# A nanobody against the helical face of a phage tape measure protein

A tryptophan, flanked by small hydrophobic side chains on one side and charged ones on the other, marked the largely helical site studied here. The target was a phage tail tape measure protein, possibly a single domain of it, and the binder was a nanobody. Every structure and outcome came from computational prediction, and none from an assay.

Target sequence: MKFSHITGSDGVQAVQLITRAMGDAGIEADEYQSVLDMVAKAAQASGISVDTLADSITKYGAPMRAMGFEMKESIALFSQWEKSGVNTEIAFNGLKKAISNWGKAGKDPREEFKKTLAEIER

Starting nanobody, numbered sequentially along the chain: QVQLQESGGGLVQPGGSLRLSCAASGDISRFILMGWYRQSPGKQRELVATILIDGITAHVYSVKGRFTISRENAKNAWYLQMNSLKPEDTGVYYCHAILLSGRQSWGQGTQVTVSS

The predicted pose of the binder on its target:
């Protein structure tokens, strides 16, 4: 039952994992509640567990920030990749490869990524 | 929406070869994963082969050594070269893609029949 997982058994551990990931990504403590709210909302909307999203933030949050992505954008992508059933590591490496391909093609990665975000929001 | 169109199916004798093509309406350099599935009469759709955006391929054991997935980014297409075909390879073959956004797309299917 997804509701009980979201609200219950490992909520303290998920908060601790997300807090560590935010610190590693250089996010200030005054933003932590906003990120926790984004994760809870994304988990509820997608059916993906908070623990799963927290794991992705822990593993890929800092690299995503280094590539210029906001945490909100990263959480949206992680949620959609989990819904698709593709392994998040494969999807993350795919994003890195896409950014490289866009650069080689002379395309602006920010403009190309906006197209991806628009697909998610639709 | 990305649309996918298969071609290259048909009737072939055992031991023969076919090459399936999947043409995408969008830029496949934006696809995380491209693949082929098949569905035999009375069975569930099953994976045959995949190719990732970085070029890594995987094939199910029953086709390994006989089938090869490949792609051409410039043509927005990927392919399944099927050699040493057997009657058990008979089925409808579907191309499949997962986009960077996580959205999926499927083709309509092309019939492959391996019969004497």
């Amino acid at each position: 039952m997804k509701f009980s997982h979201i609200t219950g058994s490992d909520g303290v551990q998920a908060v601790q994992l997300i807090t560590r990931a935010m610190g590693d990504a250089g996010i200030e403590a005054d933003e932590y509640q906003s990120v926790l709210d984004m994760v809870a909302k994304a988990a509820q909307a997608s059916g993906i567990s908070v623990d799963t999203l927290a794991d992705s933030i822990t593993k890929y949050g800092a690299p995503m920030r280094a590539m210029g992505f906001e945490m909100k954008e990263s959480i949206a992508l992680f949620s959609q990749w989990e819904k698709s059933g593709v392994n998040t590591e494969i999807a993350f490496n795919g994003l890195k490869k896409a950014i490289s391909n866009w650069g080689k093609a002379g395309k602006d990665p920010r403009e190309e990524f906006k197209k991806t975000l628009a697909e998610i929001e639709r | 929406q990305v649309q996918l169109q298969e071609s290259g199916g048909g009737l072939v004798q055992p031991g023969g070869s076919l090459r399936l093509s999947c043409a995408a309406s969008g830029d496949i350099s934006r696809f995380i994963l491209m693949g082929w599935y098949r569905q035999s009469p009375g069975k569930q759709r099953e994976l045959v082969a995949t190719i990732l955006i970085d070029g890594i391929t995987a094939h199910v054991y029953s086709v390994k050594g006989r089938f090869t997935i490949s792609r051409e980014n410039a043509k927005n297409a990927w392919y399944l070269q099927m050699n040493s075909l057997k009657p058990e390879d008979t089925g409808v073959y579907y191309c499949h893609a997962i986009l960077l956004s996580g959205r999926q797309s499927w083709g309509q299917g092309t019939q492959v029949t391996v019969s004497s």

In the starting model, the binder's Leu100, in CDR3, lay against that tryptophan, target Trp102. CDR1 reached target Lys107 and Glu112, while CDR2 rested along the helix running from target Ile90 to Ala98. Each design was compared with the template, the best sequence up to that point.

## The CDR3 loop

The first design combined G102F and Q104H, and predicted affinity was essentially unchanged. Binder Gly102 had grazed target Gln80, Trp81 and Ser84, and binder Gln104 had hydrogen-bonded to the Ser84 backbone. The nanobody now docked differently, with its phenylalanine among target Val15, Leu36, Val39, Ala40 and Val50 and its histidine bonded to target Asp37. This alternative pose offered no advantage, so the template was kept.

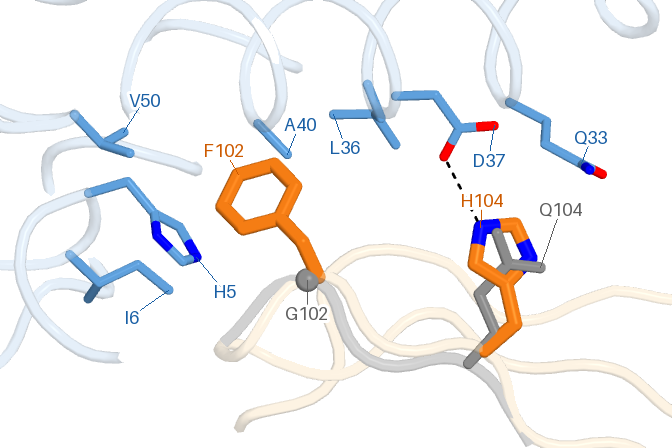
G102F and Q104H near target Leu36, Asp37 and Val50, with the old binder overlaid on the new pose; old side chains are gray, new ones orange and target residues blue. These views use one predicted model apiece and draw its polar contacts as dashes; the description keeps to bonds found in a majority of the models.

I98V with L100F was predicted to weaken binding greatly. Binder Ile98 had only brushed target Ser84 and Val86, but binder Leu100 had packed against target Leu95, Ala98 and Trp102 while its backbone bonded to Trp81. No reliable pose emerged. The ring may have fitted that hydrophobic patch poorly, although the valine could also have contributed.

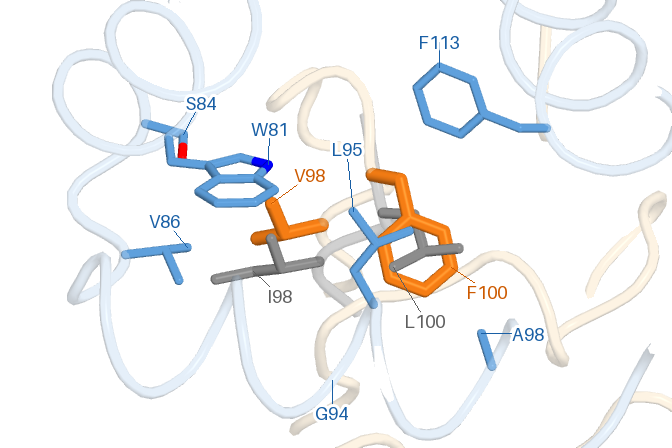
L100F and I98V beside target Trp81, Val86, Leu95 and Ala98.

## CDR1 and the charged rim

With R30H and R103K, the modelled interface improved. Binder Arg30 had formed a salt bridge with target Glu112 and hydrogen bonds to its backbone and to Thr116. The histidine kept a hydrogen bond to Glu112 and packed against it, Trp102 and Lys115, suggesting that a compact polar ring suited this rim. Binder Lys103 stayed against target Glu119 without the arginine's bond to its backbone. Nearby, binder Ser29 gained a hydrogen bond to target Trp102, though binder Asp27 approached the like charge of Glu112. Both swaps entered the template.

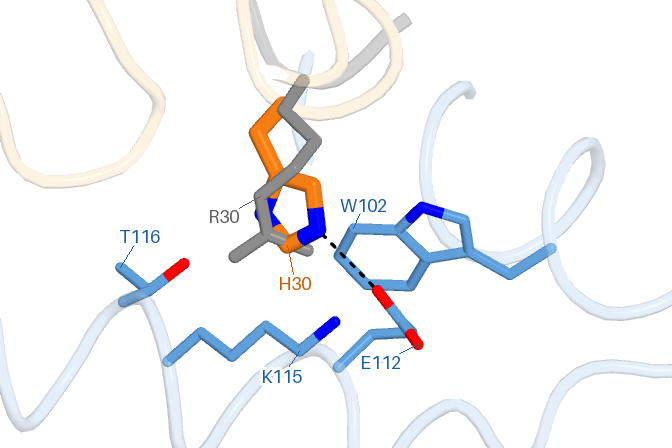
R30H among target Trp102, Glu112, Lys115 and Thr116.

F31I and I32L together were predicted to boost binding. Binder position 31 made no lasting contact in either form, and Leu32 covered target Ala91 and Gly94 just as the isoleucine had. Binder His30 gained a hydrogen bond to target Thr116, while binder Asp27 lost its salt bridge to target Lys107. The swapped residues' own contacts did not explain the gain, which may have reflected a resettling of the loop. Both were carried forward.

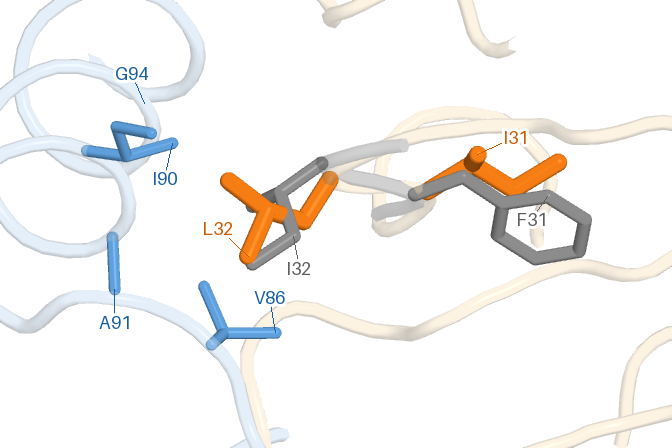
I32L and F31I near target Val86, Ile90, Ala91 and Gly94.

The design bearing D27S and I98V was far less likely to bind, by the model. Binder Asp27, though close to target Glu112, had by now paired with Lys115, whereas serine found no steady partner. Binder Ile98 had packed on target Val86, but the shorter valine merely skimmed Ser84, and binder Ser29 also lost a hydrogen bond to target Trp102. New contacts from binder Leu33 and Gln104 apparently could not compensate, and the template stood.

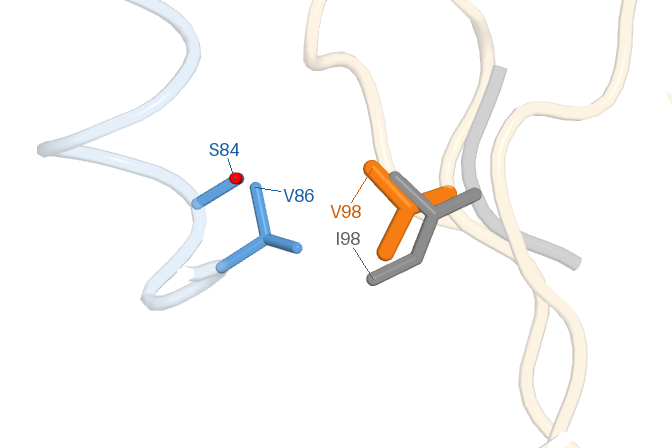
I98V beside target Ser84 and Val86.

Combining D27N, S29D and L100K sharply diminished predicted binding. The swaps removed the charge that paired with target Lys115, replaced the serine bonded to target Trp102, and put a charged side chain in place of binder Leu100. The model could not place this nanobody with confidence. Burying lysine against target Leu95 and Ala98 would plausibly have been costly.

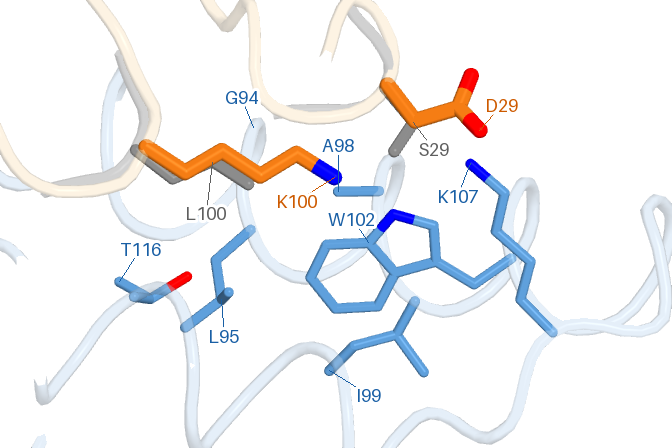
L100K and S29D, overlaid on the template's pose, near target Leu95, Ala98, Trp102 and Lys107.

## The CDR3 tip and neighboring CDR1 positions

For L99Y, L100G and G102L, predicted affinity was much lower. Binder Leu99 and Gly102 had made only glancing contacts, so the most obvious loss was the Leu100 side chain, whose packing glycine could not replace. Leucine at binder position 102 may also have crowded the turn, but without a dependable pose these effects remained conjectural.

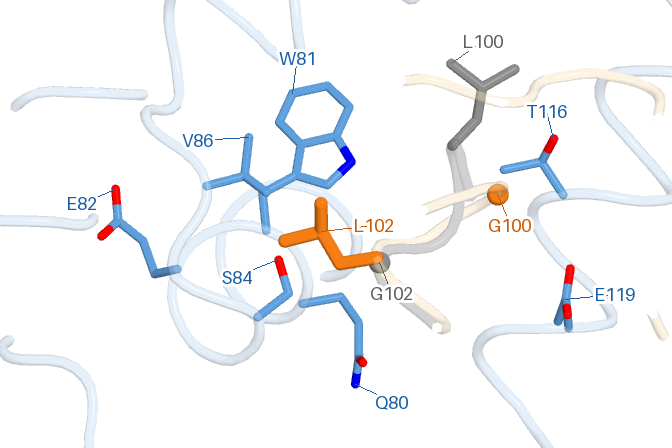
G102L and L100G, overlaid on the template's pose, near target Gln80, Trp81 and Ser84.

L99Y paired with S101R made the modelled interface deteriorate severely, leaving no credible pose. Binder Ser101 had packed against target Glu119 and hydrogen-bonded to it. Although arginine complements glutamate in charge, it may have been too long for this spot, and the tyrosine added further bulk.

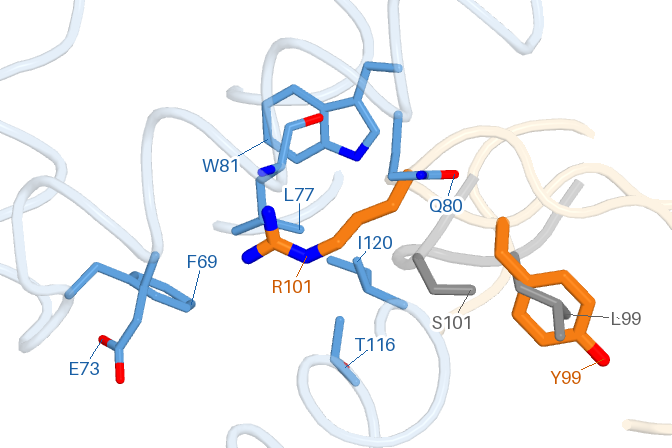
S101R and L99Y, overlaid on the template's pose, near target Leu77, Trp81 and Ile120.

The swaps D27N, L32G and L99T were predicted to weaken binding substantially. Binder Asp27 lost its charge, and glycine took away the side chain that had covered target Ala91 and Gly94. Such small residues leave a flat stretch of helix that a partner's aliphatic side chain can cover well. Losing that cover may have mattered, though the docking was too uncertain to tell.

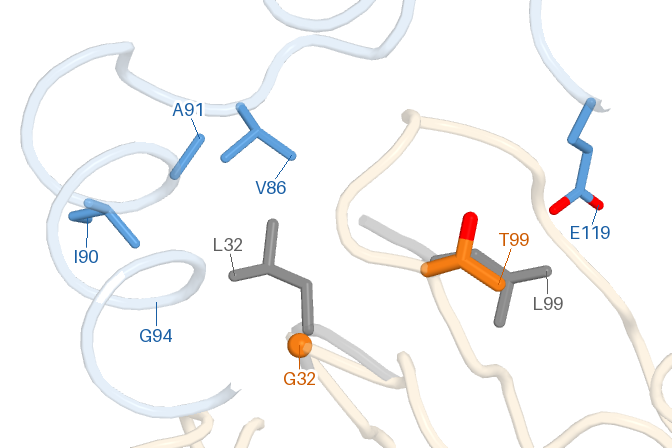
L32G and L99T, overlaid on the template's pose, near target Ala91, Gly94 and Glu119.

With S29Y, G102N and Q104T, the model judged binding much less likely and settled on no clear arrangement. Binder Ser29 had bonded to target Trp102 through both backbone and side chain, whereas binder Gly102 and Gln104 had scarcely met the target. A rigid ring at position 29, or lost glycine flexibility in CDR3, could have been responsible.

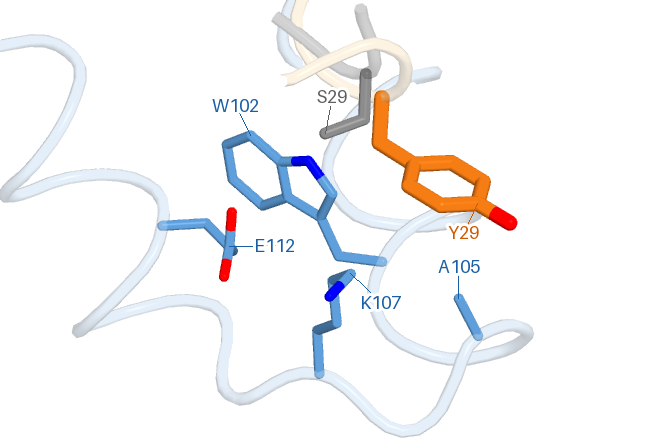
S29Y beside target Trp102, Ala105, Lys107 and Glu112.

S29N, L99G and S101N lowered predicted affinity steeply. The binder's two serines had hydrogen-bonded to target Trp102 and Glu119, respectively. Asparagine can also form such bonds, but with a different reach, and glycine at position 99 may have loosened CDR3. No trustworthy pose was available to separate these possibilities, and the template remained in place.

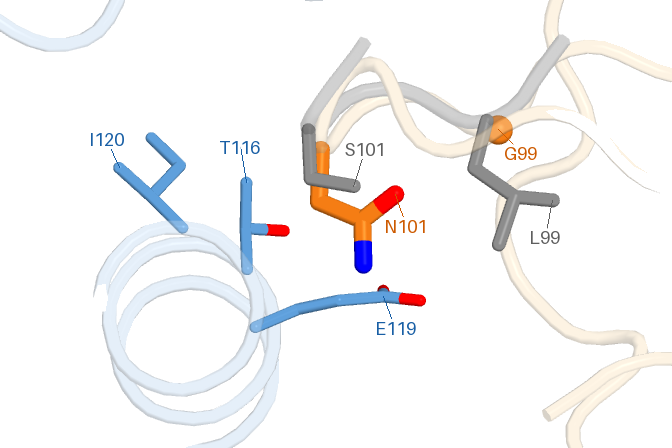
S101N and L99G, overlaid on the template's pose, near target Thr116, Glu119 and Ile120.

## CDR2 and the surface around target Trp102

When D27E was joined with L52W, the modelled interface deteriorated markedly. Glutamate preserved the charge of binder Asp27 but extended it, while tryptophan greatly enlarged the CDR2 residue that had packed on target Ile90. The placement became unreliable, perhaps because there was little room for an indole there.

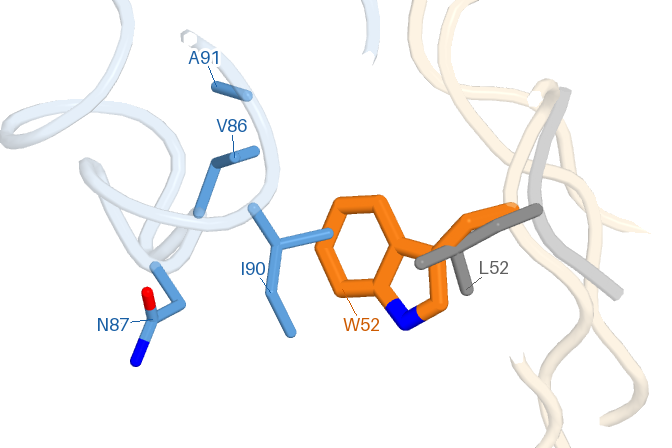
L52W beside target Val86, Asn87, Ile90 and Ala91.

D27Y, S29M and I98S were together predicted to diminish binding greatly. Binder Met29 spread across target Asn101, Trp102, Ala105 and Lys107 and kept the backbone bond to Trp102. However, binder Tyr27 only packed on target Lys115, where there had been a salt bridge, and binder Ser98 hardly reached target Val86. Binder Asp54 and Leu100 also lost their packing on target Lys97 and Ala98, respectively. These losses seemingly outweighed the methionine's added contact.

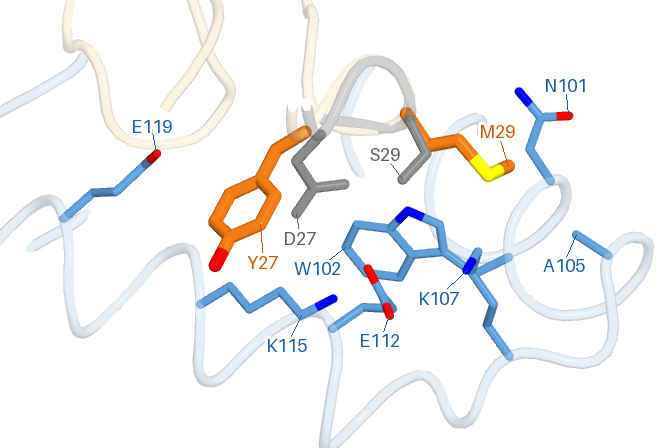
S29M and D27Y near target Asn101, Trp102, Lys107 and Lys115.

The L100D and K103Q design had far lower predicted affinity and no convincing pose. Binder Lys103 had lain against target Glu119 and bonded to the Arg122 backbone, and glutamine removed its positive charge. Aspartate at binder position 100 would have faced the hydrophobic patch, probably a poor place to strip water from a carboxylate.

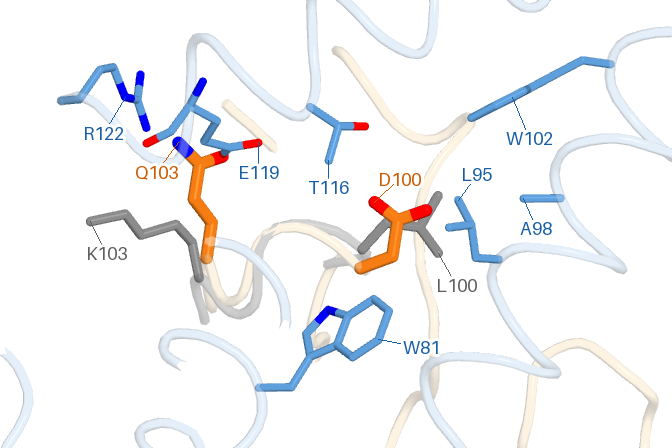
L100D and K103Q, overlaid on the template's pose, near target Leu95, Trp102, Glu119 and Arg122.

I53L, L100F and S101R left the nanobody much less likely to bind, by the model. Binder Ile53 had packed on target Gly94, Lys97 and Ala98, and leucine changed its branching. The other two swaps had each appeared in a design without a well-defined pose, as happened again here, so little could be inferred about I53L itself.

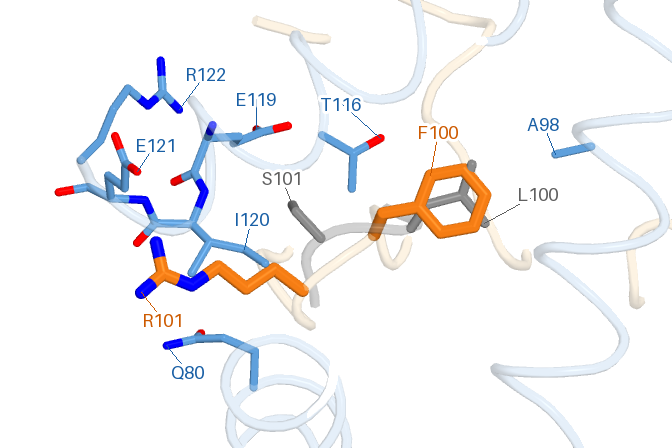
L100F and S101R, overlaid on the template's pose, near target Ala98, Thr116 and Glu119.

S29M, M34V and L52T were predicted to strengthen binding. Where binder Ser29 had offered hydrogen bonds, methionine again packed across target Asn101, Trp102, Ala105 and Lys107 while keeping the backbone bond, this time with binder Asp27 and Ile98 retained. Binder position 34 had no steady contact before or after. Binder Thr52 largely withdrew from target Ile90, and binder Leu33 gained packing on target Val86. The flexible methionine offered a plausible explanation, although it was never tested alone. All three swaps joined the template.

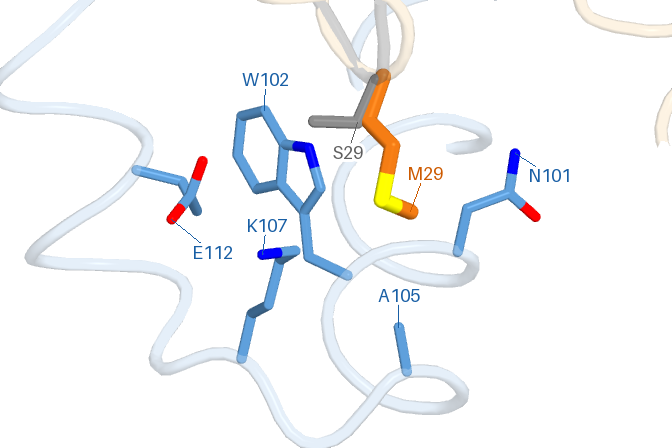
S29M against target Asn101, Trp102, Ala105 and Lys107.

M29I with G102R was predicted to weaken binding drastically, and the pose became uncertain. Branched isoleucine may have been unable to follow the surface that binder Met29 had covered, while arginine replaced a glycine lying close to target Gln80, Trp81 and Ser84. Neither swap was kept.

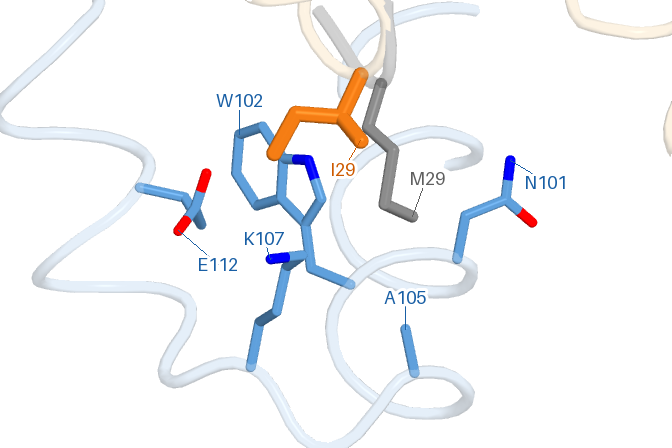
M29I, overlaid on the template's pose, near target Asn101, Trp102, Ala105 and Lys107.

## The interface as a whole

The best design carried S29M, R30H, F31I, I32L, M34V, L52T and R103K. Its interface was modelled with confidence, and its predicted affinity was far higher than that of the starting nanobody.

Best design: QVQLQESGGGLVQPGGSLRLSCAASGDIMHILLVGWYRQSPGKQRELVATITIDGITAHVYSVKGRFTISRENAKNAWYLQMNSLKPEDTGVYYCHAILLSGKQSWGQGTQVTVSS

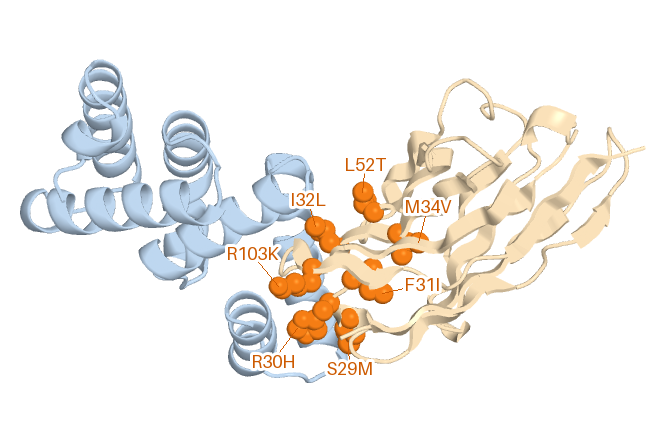
The whole complex, with the target pale blue, the binder pale orange and side chains that differ from the start as orange spheres.

Because swaps always came in groups, the preference at any one position remained an inference. The predictions favored surrounding target Trp102 with leucine at binder position 100, flexible methionine at 29 and histidine at 30, which also hydrogen-bonded to target Glu112 and Thr116. They favored aliphatic cover from binder Leu32, Leu33, Ile53 and Ile98 over target Val86, Ala91, Gly94 and Ala98. Target Glu119 was best met by a small hydrogen-bonding serine at binder position 101, with lysine at 103 alongside.

The predictions disfavored charged, aromatic or absent side chains at binder position 100, shorter ones at 98, and tryptophan at 52. Every design that replaced binder Leu99 or Asp27 also fared much worse, although the leucine made little contact and the aspartate ended up near the like charge of target Glu119. Glycine remained the safest choice at binder position 102, since no design that replaced it was confidently modelled at this site.